# Mutating a minibinder against a Carnobacteriaceae helix-turn-helix protein

The target was a helix-turn-helix protein from Carnobacteriaceae, possibly one domain of it.

Target sequence: MSTKVISQQLKAAAERKSLKQVTIAKGTNRAKTTINGYFRGDSTPLEAMEEIATYIDDSVLNQHFTHEVFSWIPPMESETYKMDTFTLEIIKNMEQEVRESLRGRAKLAMTKREDMYSEEDKEAIRQYALNYLDEVFIEIRYIVSVFDKLDMSMMSAIQERIPDWKRKKYIGGK

Starting binder: SMRDTFDRFLDLIARAMNALSSDDDDANDEARALLDEFERLIDSVDDDDYARIVRAARRALRELRERLRERER

Predicted starting complex, target first:
């Protein structure tokens, strides 16, 4: 059974949401002593992580858990930068310009058949993709900061948008 | 490198933003000094390949200086 130590992420999320451990225990139908154990550093089963994350509904916590379990994009957290919308927009715009400066050479390389890529072509494509990833990483935290102004989680926003994405055929399913 | 130049710009932006968020008595003077240093760094970059990043940095400088002016009112 897979378990993770998530105590630091839980403490931070509970503080952001002004939630007490007893409230989390009641909301997840778990004993207070069990929840306290997770906050103190006990290993937490993945099923409990999912239910706790759903209850707390904190965007940064959910992104941490997704990274811990599946190695997906971690949330931006910095001792250097403030996570407010103004600061994040500046950083986002700077990263966007780096990505745009790499676009032309990379797109030219990508017009070739893949078996014809030189090593320079591959490096141009790689740098473009990695810098695009840098921008995506920051843009996720940026939109979380905007939804925070509405007291809306990223997960709630995604649920609201899914029908539109299906209608536009960006995602499959019914 | 372009990445090194970008990192130097971001360092100054971060330090200026921290000063602009501080209630310390000398915070506005510190922010002004950092923004002046940021401008000097921007002006030192004359490579045409960096034009986009320089333009983004000048935009950031204008926005940060406006924030400082609002604080000084």
């Amino acid at each position: 059974m897979s378990t993770k130590v998530i105590s630091q992420q839980l403490k931070a999320a509970a503080e952001r949401k002004s939630l007490k451990q007893v409230t989390i225990a009641k909301g997840t139908n778990r004993a207070k002593t069990t929840i306290n154990g997770y906050f103190r550093g006990d290993s937490t089963p993945l099923e409990a992580m999912e239910e706790i994350a759903t209850y707390i509904d904190d965007s940064v916590l959910n992104q941490h858990f997704t990274h811990e379990v599946f190695s997906w994009i971690p949330p931006m957290e910095s001792e250097t930068y403030k996570m407010d919308t103004f600061t994040l927009e500046i950083i986002k715009n700077m990263e966007q310009e780096v990505r745009e400066s790499l676009r032309g050479r990379a797109k030219l390389a990508m017009t070739k058949r893949e078996d014809m890529y030189s090593e320079e072509d591959k490096e141009a494509i790689r740098q473009y993709a990695l810098n695009y990833l840098d921008e995506v990483f920051i843009e996720i935290r940026y939109i979380v900061s905007v939804f925070d102004k509405l007291d809306m989680s990223m997960m709630s926003a995604i649920q609201e948008r899914i029908p539109d994405w299906k209608r536009k055929k960006y995602i499959g399913g019914k | 490198s372009m990445r090194d130049t970008f990192d130097r710009f971001l360092d100054l932006i971060a330090r200026a933003m921290n000063a602009l968020s501080s209630d310390d008595d000398d915070a506005n003077d510190e922010a002004r000094a950092l923004l002046d240093e940021f401008e000097r760094l921007i002006d030192s970059v004359d490579d045409d390949d960096y034009a986009r990043i320089v333009r983004a940095a000048r935009r950031a400088l204008r926005e940060l200086r406006e924030r400082l002016r609002e604080r000084e009112r």

Every structure and binding outcome described here was predicted by computation, and none was measured.

## Design 1: M2I and N28S

Binder Met2, in helix 1, lay against target Ser101, while Asn28, in helix 2, had no consistent partner. With M2I and N28S, predicted binding was essentially untouched. Ile2 only grazed Ser101, and Ser28 found no partner either, suggesting that neither original side chain contributed much. The starting design was kept.

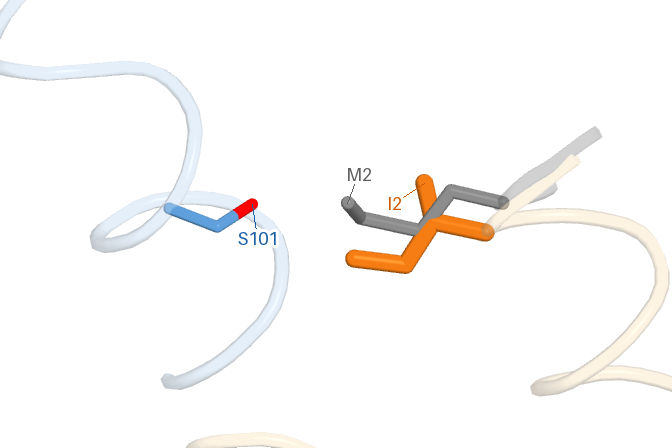
M2I beside target Ser101, with the old side chain gray, the new one orange and the target residue blue. Dashes in these pictures mark polar contacts in a single prediction; the text follows the consensus of the predictions, so the two can differ.

## Design 2: F6L and A14M

In helix 1, binder Phe6 touched target Met94, Glu95 and Val98, and Ala14 touched target Tyr81. F6L with A14M was predicted to be favorable, and both were carried forward.

Leu6 kept the same partners, while Met14 reached target Ile91 as well as Tyr81. Binder Asn18 also met Tyr81, though binder Ser21, Ala56 and Leu64 lost some packing. The long, flexible methionine may have filled hydrophobic space that alanine left empty, but either mutation could have helped.

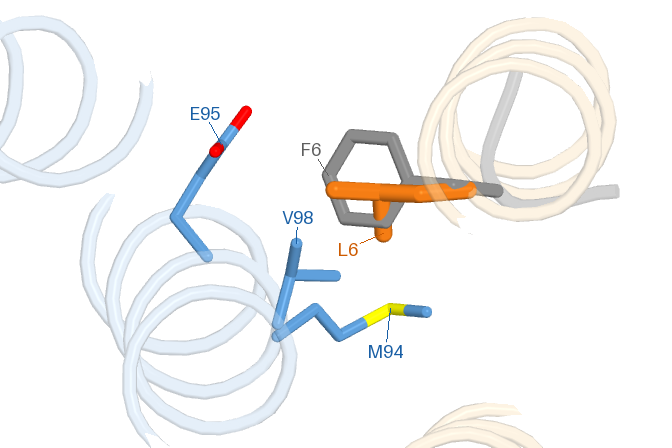
F6L beside target Met94, Glu95 and Val98.

## Design 3: R3N, M14F and L64Y

Binder Arg3 formed salt bridges with target Glu95 and Asp134 and a hydrogen bond to Asn131. Binder Met14 touched Tyr81 and Ile91, and Leu64, in helix 3, grazed target Phe86. After R3N, M14F and L64Y, the modelled interface was far less stable, and the mutations were dropped.

The binder could not be placed reliably, so its new contacts were unknown. Lost charge pairing or crowding by the rigid rings could have contributed.

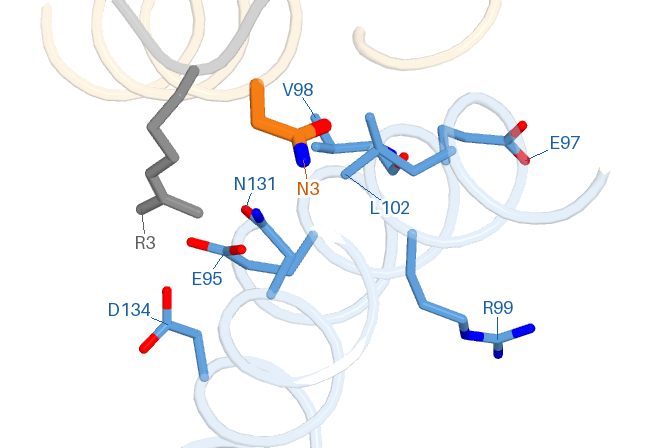
R3N, laid onto the earlier design's pose, near target Glu95, Asn131 and Asp134.

## Design 4: E63Q and R67K

In helix 3, binder Glu63 brushed target Phe86 and Ile90, and Arg67 rested on Phe86. The variant with E63Q and R67K was predicted to bind more strongly than the best design so far, and replaced it.

Gln63 settled against Phe86 and Ile90, and Lys67 stayed on Phe86. Binder Met14 gained target Met83 and binder Leu64 gained Ile90, while binder Arg52 lost its packing against target Glu97. A neutral amide is easier to bury than a carboxylate, which may explain the gain, although E63Q was not tried alone.

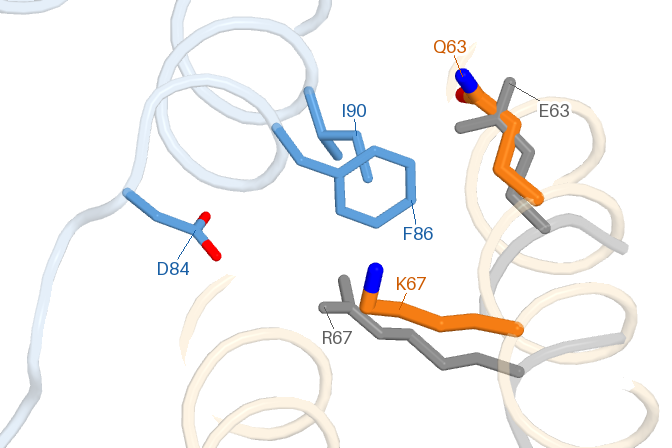
E63Q and R67K beside target Asp84, Phe86 and Ile90.

## Design 5: R3Q, M14V and N18D

Binder Arg3 still paired with Glu95 and Asp134, and Met14 lay among target Tyr81, Met83 and Ile91. Binder Asn18 touched Tyr81 and hydrogen-bonded to the backbone of target Thr80. Predicted binding with R3Q, M14V and N18D worsened sharply, and none was kept.

No dependable arrangement of the complex emerged. Glutamine lacks arginine's charge, valine lacks methionine's reach, and aspartate cannot donate asparagine's hydrogen bond, so any of them might have been responsible.

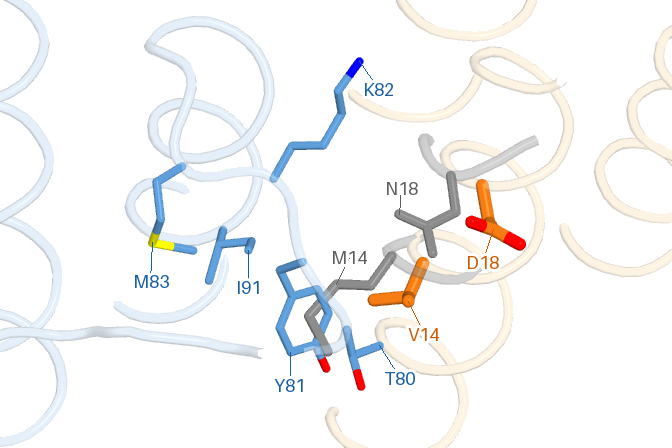
M14V and N18D near target Thr80, Tyr81, Met83 and Ile91.

## Design 6: D49A, A56I and L64H

Along binder helix 3, Asp49 had no regular partner, Ala56 touched target Met94 and Glu97, and Leu64 touched target Ile90. With D49A, A56I and L64H, binding was expected to be severely compromised, and the design was set aside.

The binder's position was too uncertain to assign contacts. Branched isoleucine may have been too bulky at position 56, or polar histidine a poor partner for Ile90.

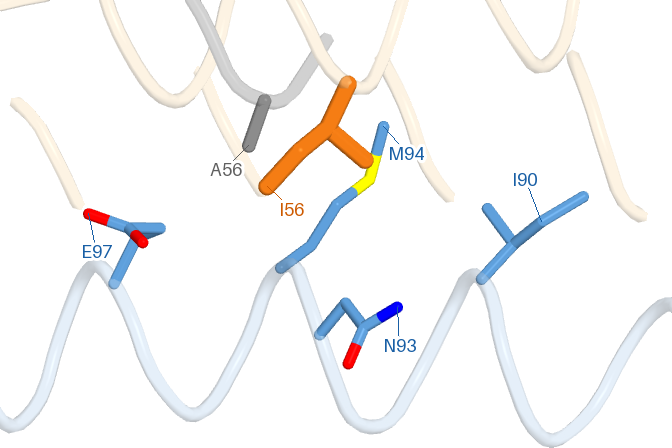
A56I near target Ile90, Asn93, Met94 and Glu97.

## Design 7: A56Y and L64V

Binder Ala56 again started against Met94 and Glu97, and Leu64 against Ile90. The prediction for A56Y with L64V was unfavorable, so neither was retained.

Tyr56 only skimmed Glu97, and Val64 scarcely reached Phe86 and Ile90. Binder Ile13, Arg52 and Gln63 also lost packing. Such widespread loosening would fit a large ring holding the helices off the target, a shortened side chain falling out of reach, or both.

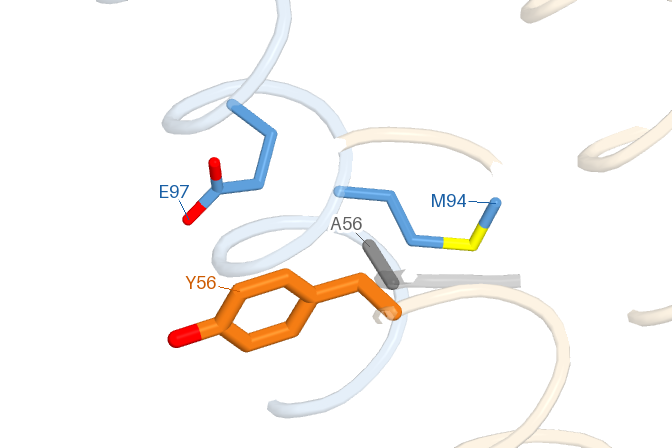
A56Y beside target Met94 and Glu97.

## Design 8: M2I and M17S

In helix 1, binder Met2 touched target Ser101, and Met17 lay against target Phe86 and Thr87. After M2I and M17S, the interface was predicted to be more stable, and this became the best design so far.

Ile2 met target Val98, while Ser17 stayed against Thr87 and hydrogen-bonded to it. Since M2I had made little difference in Design 1, the pairing of two small polar residues seemed the likelier cause, though the surrounding sequence had changed in between.

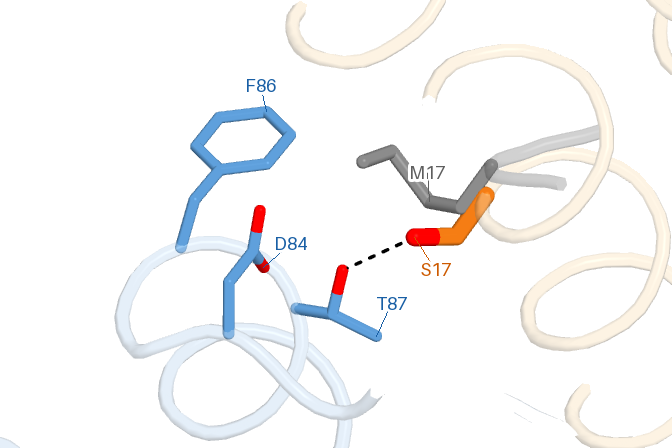
M17S near target Asp84, Phe86 and Thr87.

## Design 9: L10M and R52S

Binder Leu10, in helix 1, nestled against target Ile91 and Met94, and Arg52, in helix 3, formed a salt bridge with target Glu97. The variant with L10M and R52S had weaker computed binding than the best design so far and was discarded.

Met10 kept leucine's partners and added Glu95, but Ser52 made only glancing contact with Glu97 and Ser101. The lost salt bridge was the more obvious suspect, as serine is short and uncharged.

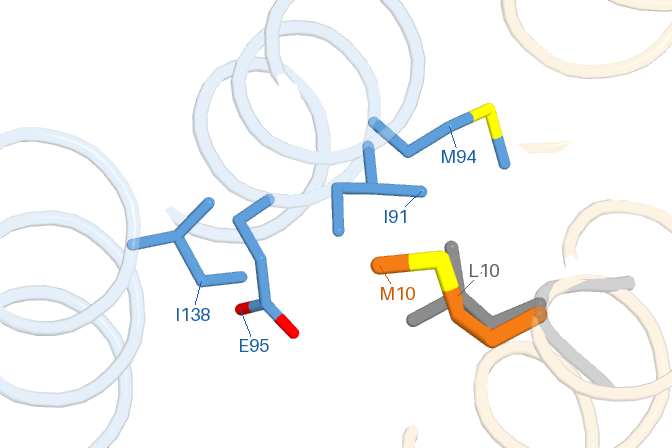
L10M among target Ile91, Met94, Glu95 and Ile138.

## Design 10: R15K and N18A

Binder Arg15 and Asn18, in helix 1, both leaned on target Tyr81. Predicted binding with R15K and N18A held, and the best design so far was unchanged.

Lys15 and Ala18 both still touched Tyr81, while binder Leu6 lost contact with Glu95. The tyrosine ring apparently accepted different neighbours at these positions.

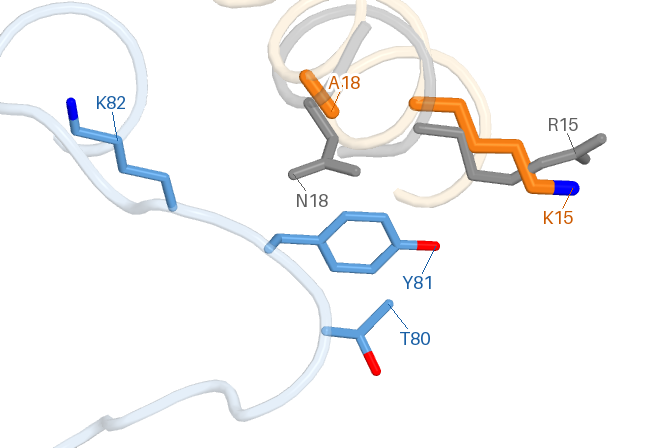
R15K and N18A near target Thr80, Tyr81 and Lys82.

## Design 11: L6N

Binder Leu6 sat against target Met94, Glu95 and Val98. With L6N, binding was expected to improve, and the mutation was carried forward.

Asn6 kept Met94 and Val98 but left Glu95, and binder Asp7 now lay close to that like-charged glutamate. The gain belonged to L6N alone, yet these contacts did not explain it.

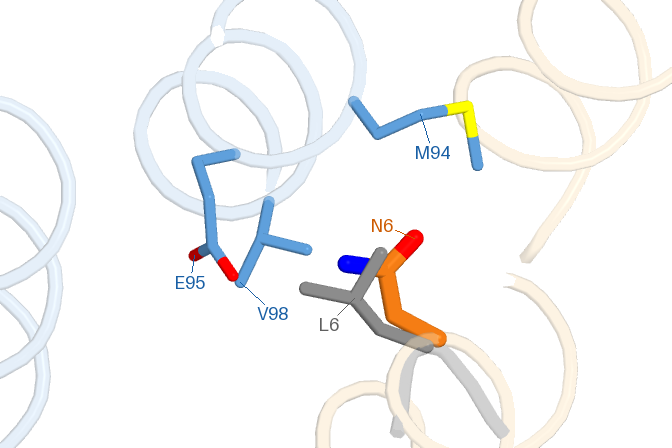
L6N beside target Met94, Glu95 and Val98.

## Design 12: R3P, D7V and I53L

Binder Arg3 had a salt bridge to target Glu95 and a hydrogen bond to Asn131. Binder Asp7 lay near Glu95, and Ile53, in helix 3, touched target Glu97 and Val98. Together, R3P, D7V and I53L were computed to be favorable, and all were adopted.

Pro3 rested against Val98 and Asn131, and binder Ile2 gained packing against Val98 and Ser101. Val7 had no lasting partner, and Leu53 only brushed Met94 and Val98. Relief of repulsion at position 7 may have helped, as may the fit of proline, which helices tolerate in their first turn. Arginine's salt bridge was evidently dispensable in this setting.

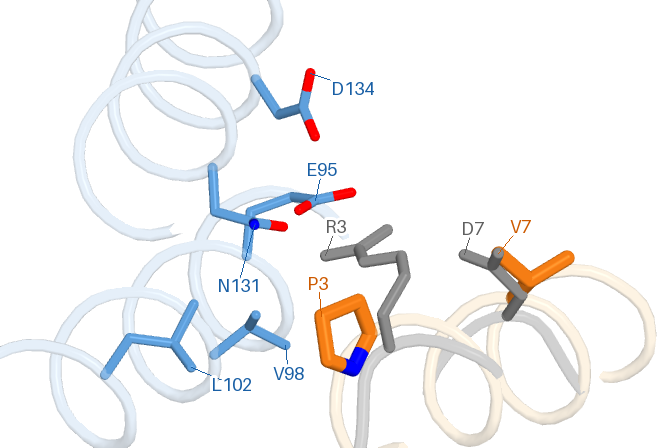
R3P and D7V near target Glu95, Val98, Asn131 and Asp134.

## Design 13: P3R, N6A and F38L

Binder Pro3 touched target Val98 and Asn131, Asn6 touched Val98, and Phe38, in helix 2, had no stable contact with the target. After P3R, N6A and F38L, the predicted interface was much less stable, and the design was rejected.

Arg3 formed no salt bridge and merely grazed target Val98, Gln127 and Asn131. Ala6 hardly reached Val98, and binder Ile2 and Gln63 lost packing, although Arg52, Leu53 and Ala57 gained some. The start of helix 1 may have loosened, or F38L may have disturbed the binder's own fold.

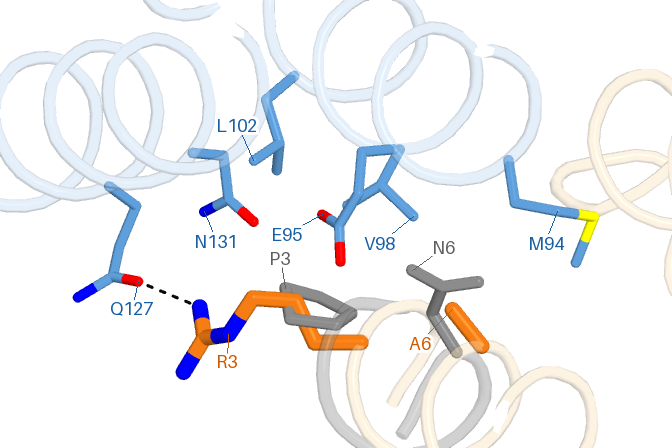
P3R and N6A near target Glu95, Val98, Gln127 and Asn131.

## Design 14: K67R

Binder Lys67, late in helix 3, lay on target Phe86. The K67R variant's predicted binding was on par with that of the best design so far, so lysine stayed.

Arg67 kept Phe86 and added a salt bridge to target Asp84. Charge pairs often repay little more than the cost of shedding water, which may be why this one brought no clear benefit.

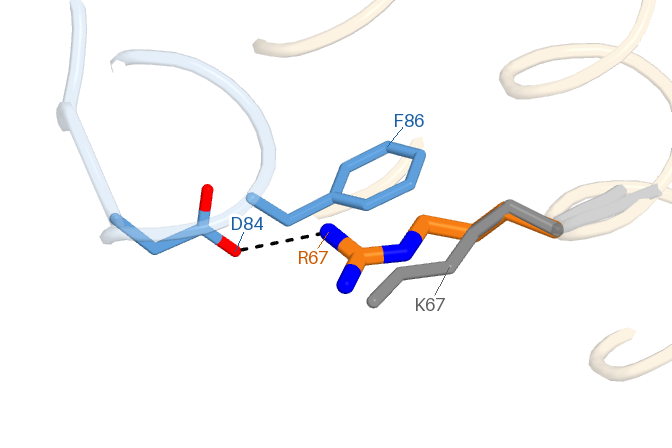
K67R beside target Asp84 and Phe86.

## Design 15: N18M, R52L and A57G

Binder Asn18 touched target Tyr81. In helix 3, Arg52 paired with target Glu97 and lay against Glu100, while Ala57 brushed target Met94. Modelled binding with N18M, R52L and A57G worsened greatly, and none was carried forward.

Met18 touched Thr80 and Tyr81, Leu52 touched Glu100 and Ser101, and Gly57 still brushed Met94. Binder Asp11 and Ala56 gained contacts, while Pro3 lost Val98 and Arg15 lost Tyr81. The missing salt bridge and glycine's tendency to destabilize helices were both plausible causes.

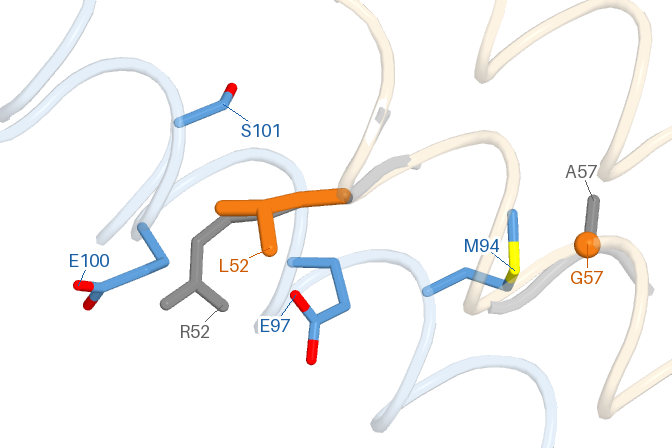
R52L and A57G near target Met94, Glu97, Glu100 and Ser101.

## Design 16: F9M, L10V and R52W

In helix 1, binder Phe9 and Leu10 both met target Met94, with Leu10 also on Ile91. Binder Arg52 engaged Glu97 and Glu100. With F9M, L10V and R52W, binding was predicted to be badly compromised, and the mutations were dropped.

Met9 had no persistent contact, Val10 scarcely reached Ile91, and Trp52 lay against Val98 and Ser101. Binder Ile2 lost both of those residues and Pro3 lost Val98, though Asp11, Ile13 and Met14 gained contacts. Tryptophan may have displaced the start of helix 1, compounding the loss of the salt bridge and the thinner packing around Met94.

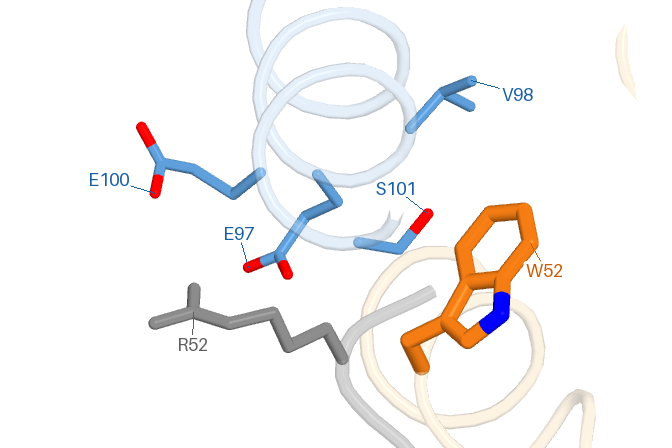
R52W beside target Glu97, Val98, Glu100 and Ser101.

## The resulting binder

Design 12 was the best overall, with a confidently modelled interface and far better predicted binding than the start. It carried M2I, R3P, F6N, D7V, A14M, M17S, I53L, E63Q and R67K.

Final binder: SIPDTNVRFLDLIMRASNALSSDDDDANDEARALLDEFERLIDSVDDDDYARLVRAARRALRQLREKLRERER

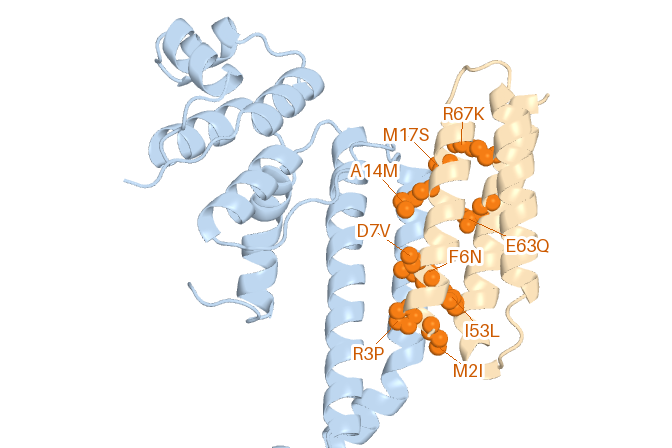
The final complex, with the target pale blue, the binder pale orange and side chains that differ from the start as orange spheres.

## What this target wants from a binder

The predictions favored a hydrophobic middle on binder helix 1, with Phe9, Leu10 and Ile13 covering target Ile90, Ile91 and Met94, and a long, flexible Met14 reaching Tyr81, Met83 and Ile91. They favored binder Ile2, Pro3 and Asn6 around target Val98, and a small hydrogen-bonding Ser17 at target Thr87. On helix 3, they favored a positive Arg52 opposite target Glu97, a small Ala56, and neutral Gln63 with Leu64 against target Phe86 and Ile90. Binder positions 15 and 67 accepted either lysine or arginine.

The predictions disfavored designs that replaced binder Arg52, Leu10, Met14 or Leu64, enlarged Ala56, or put glycine at position 57, and an acidic residue near target Glu95 may also be worth avoiding. Most of these preferences came from mutations made together, so they remain inferences. Only L6N improved predicted binding as a lone mutation.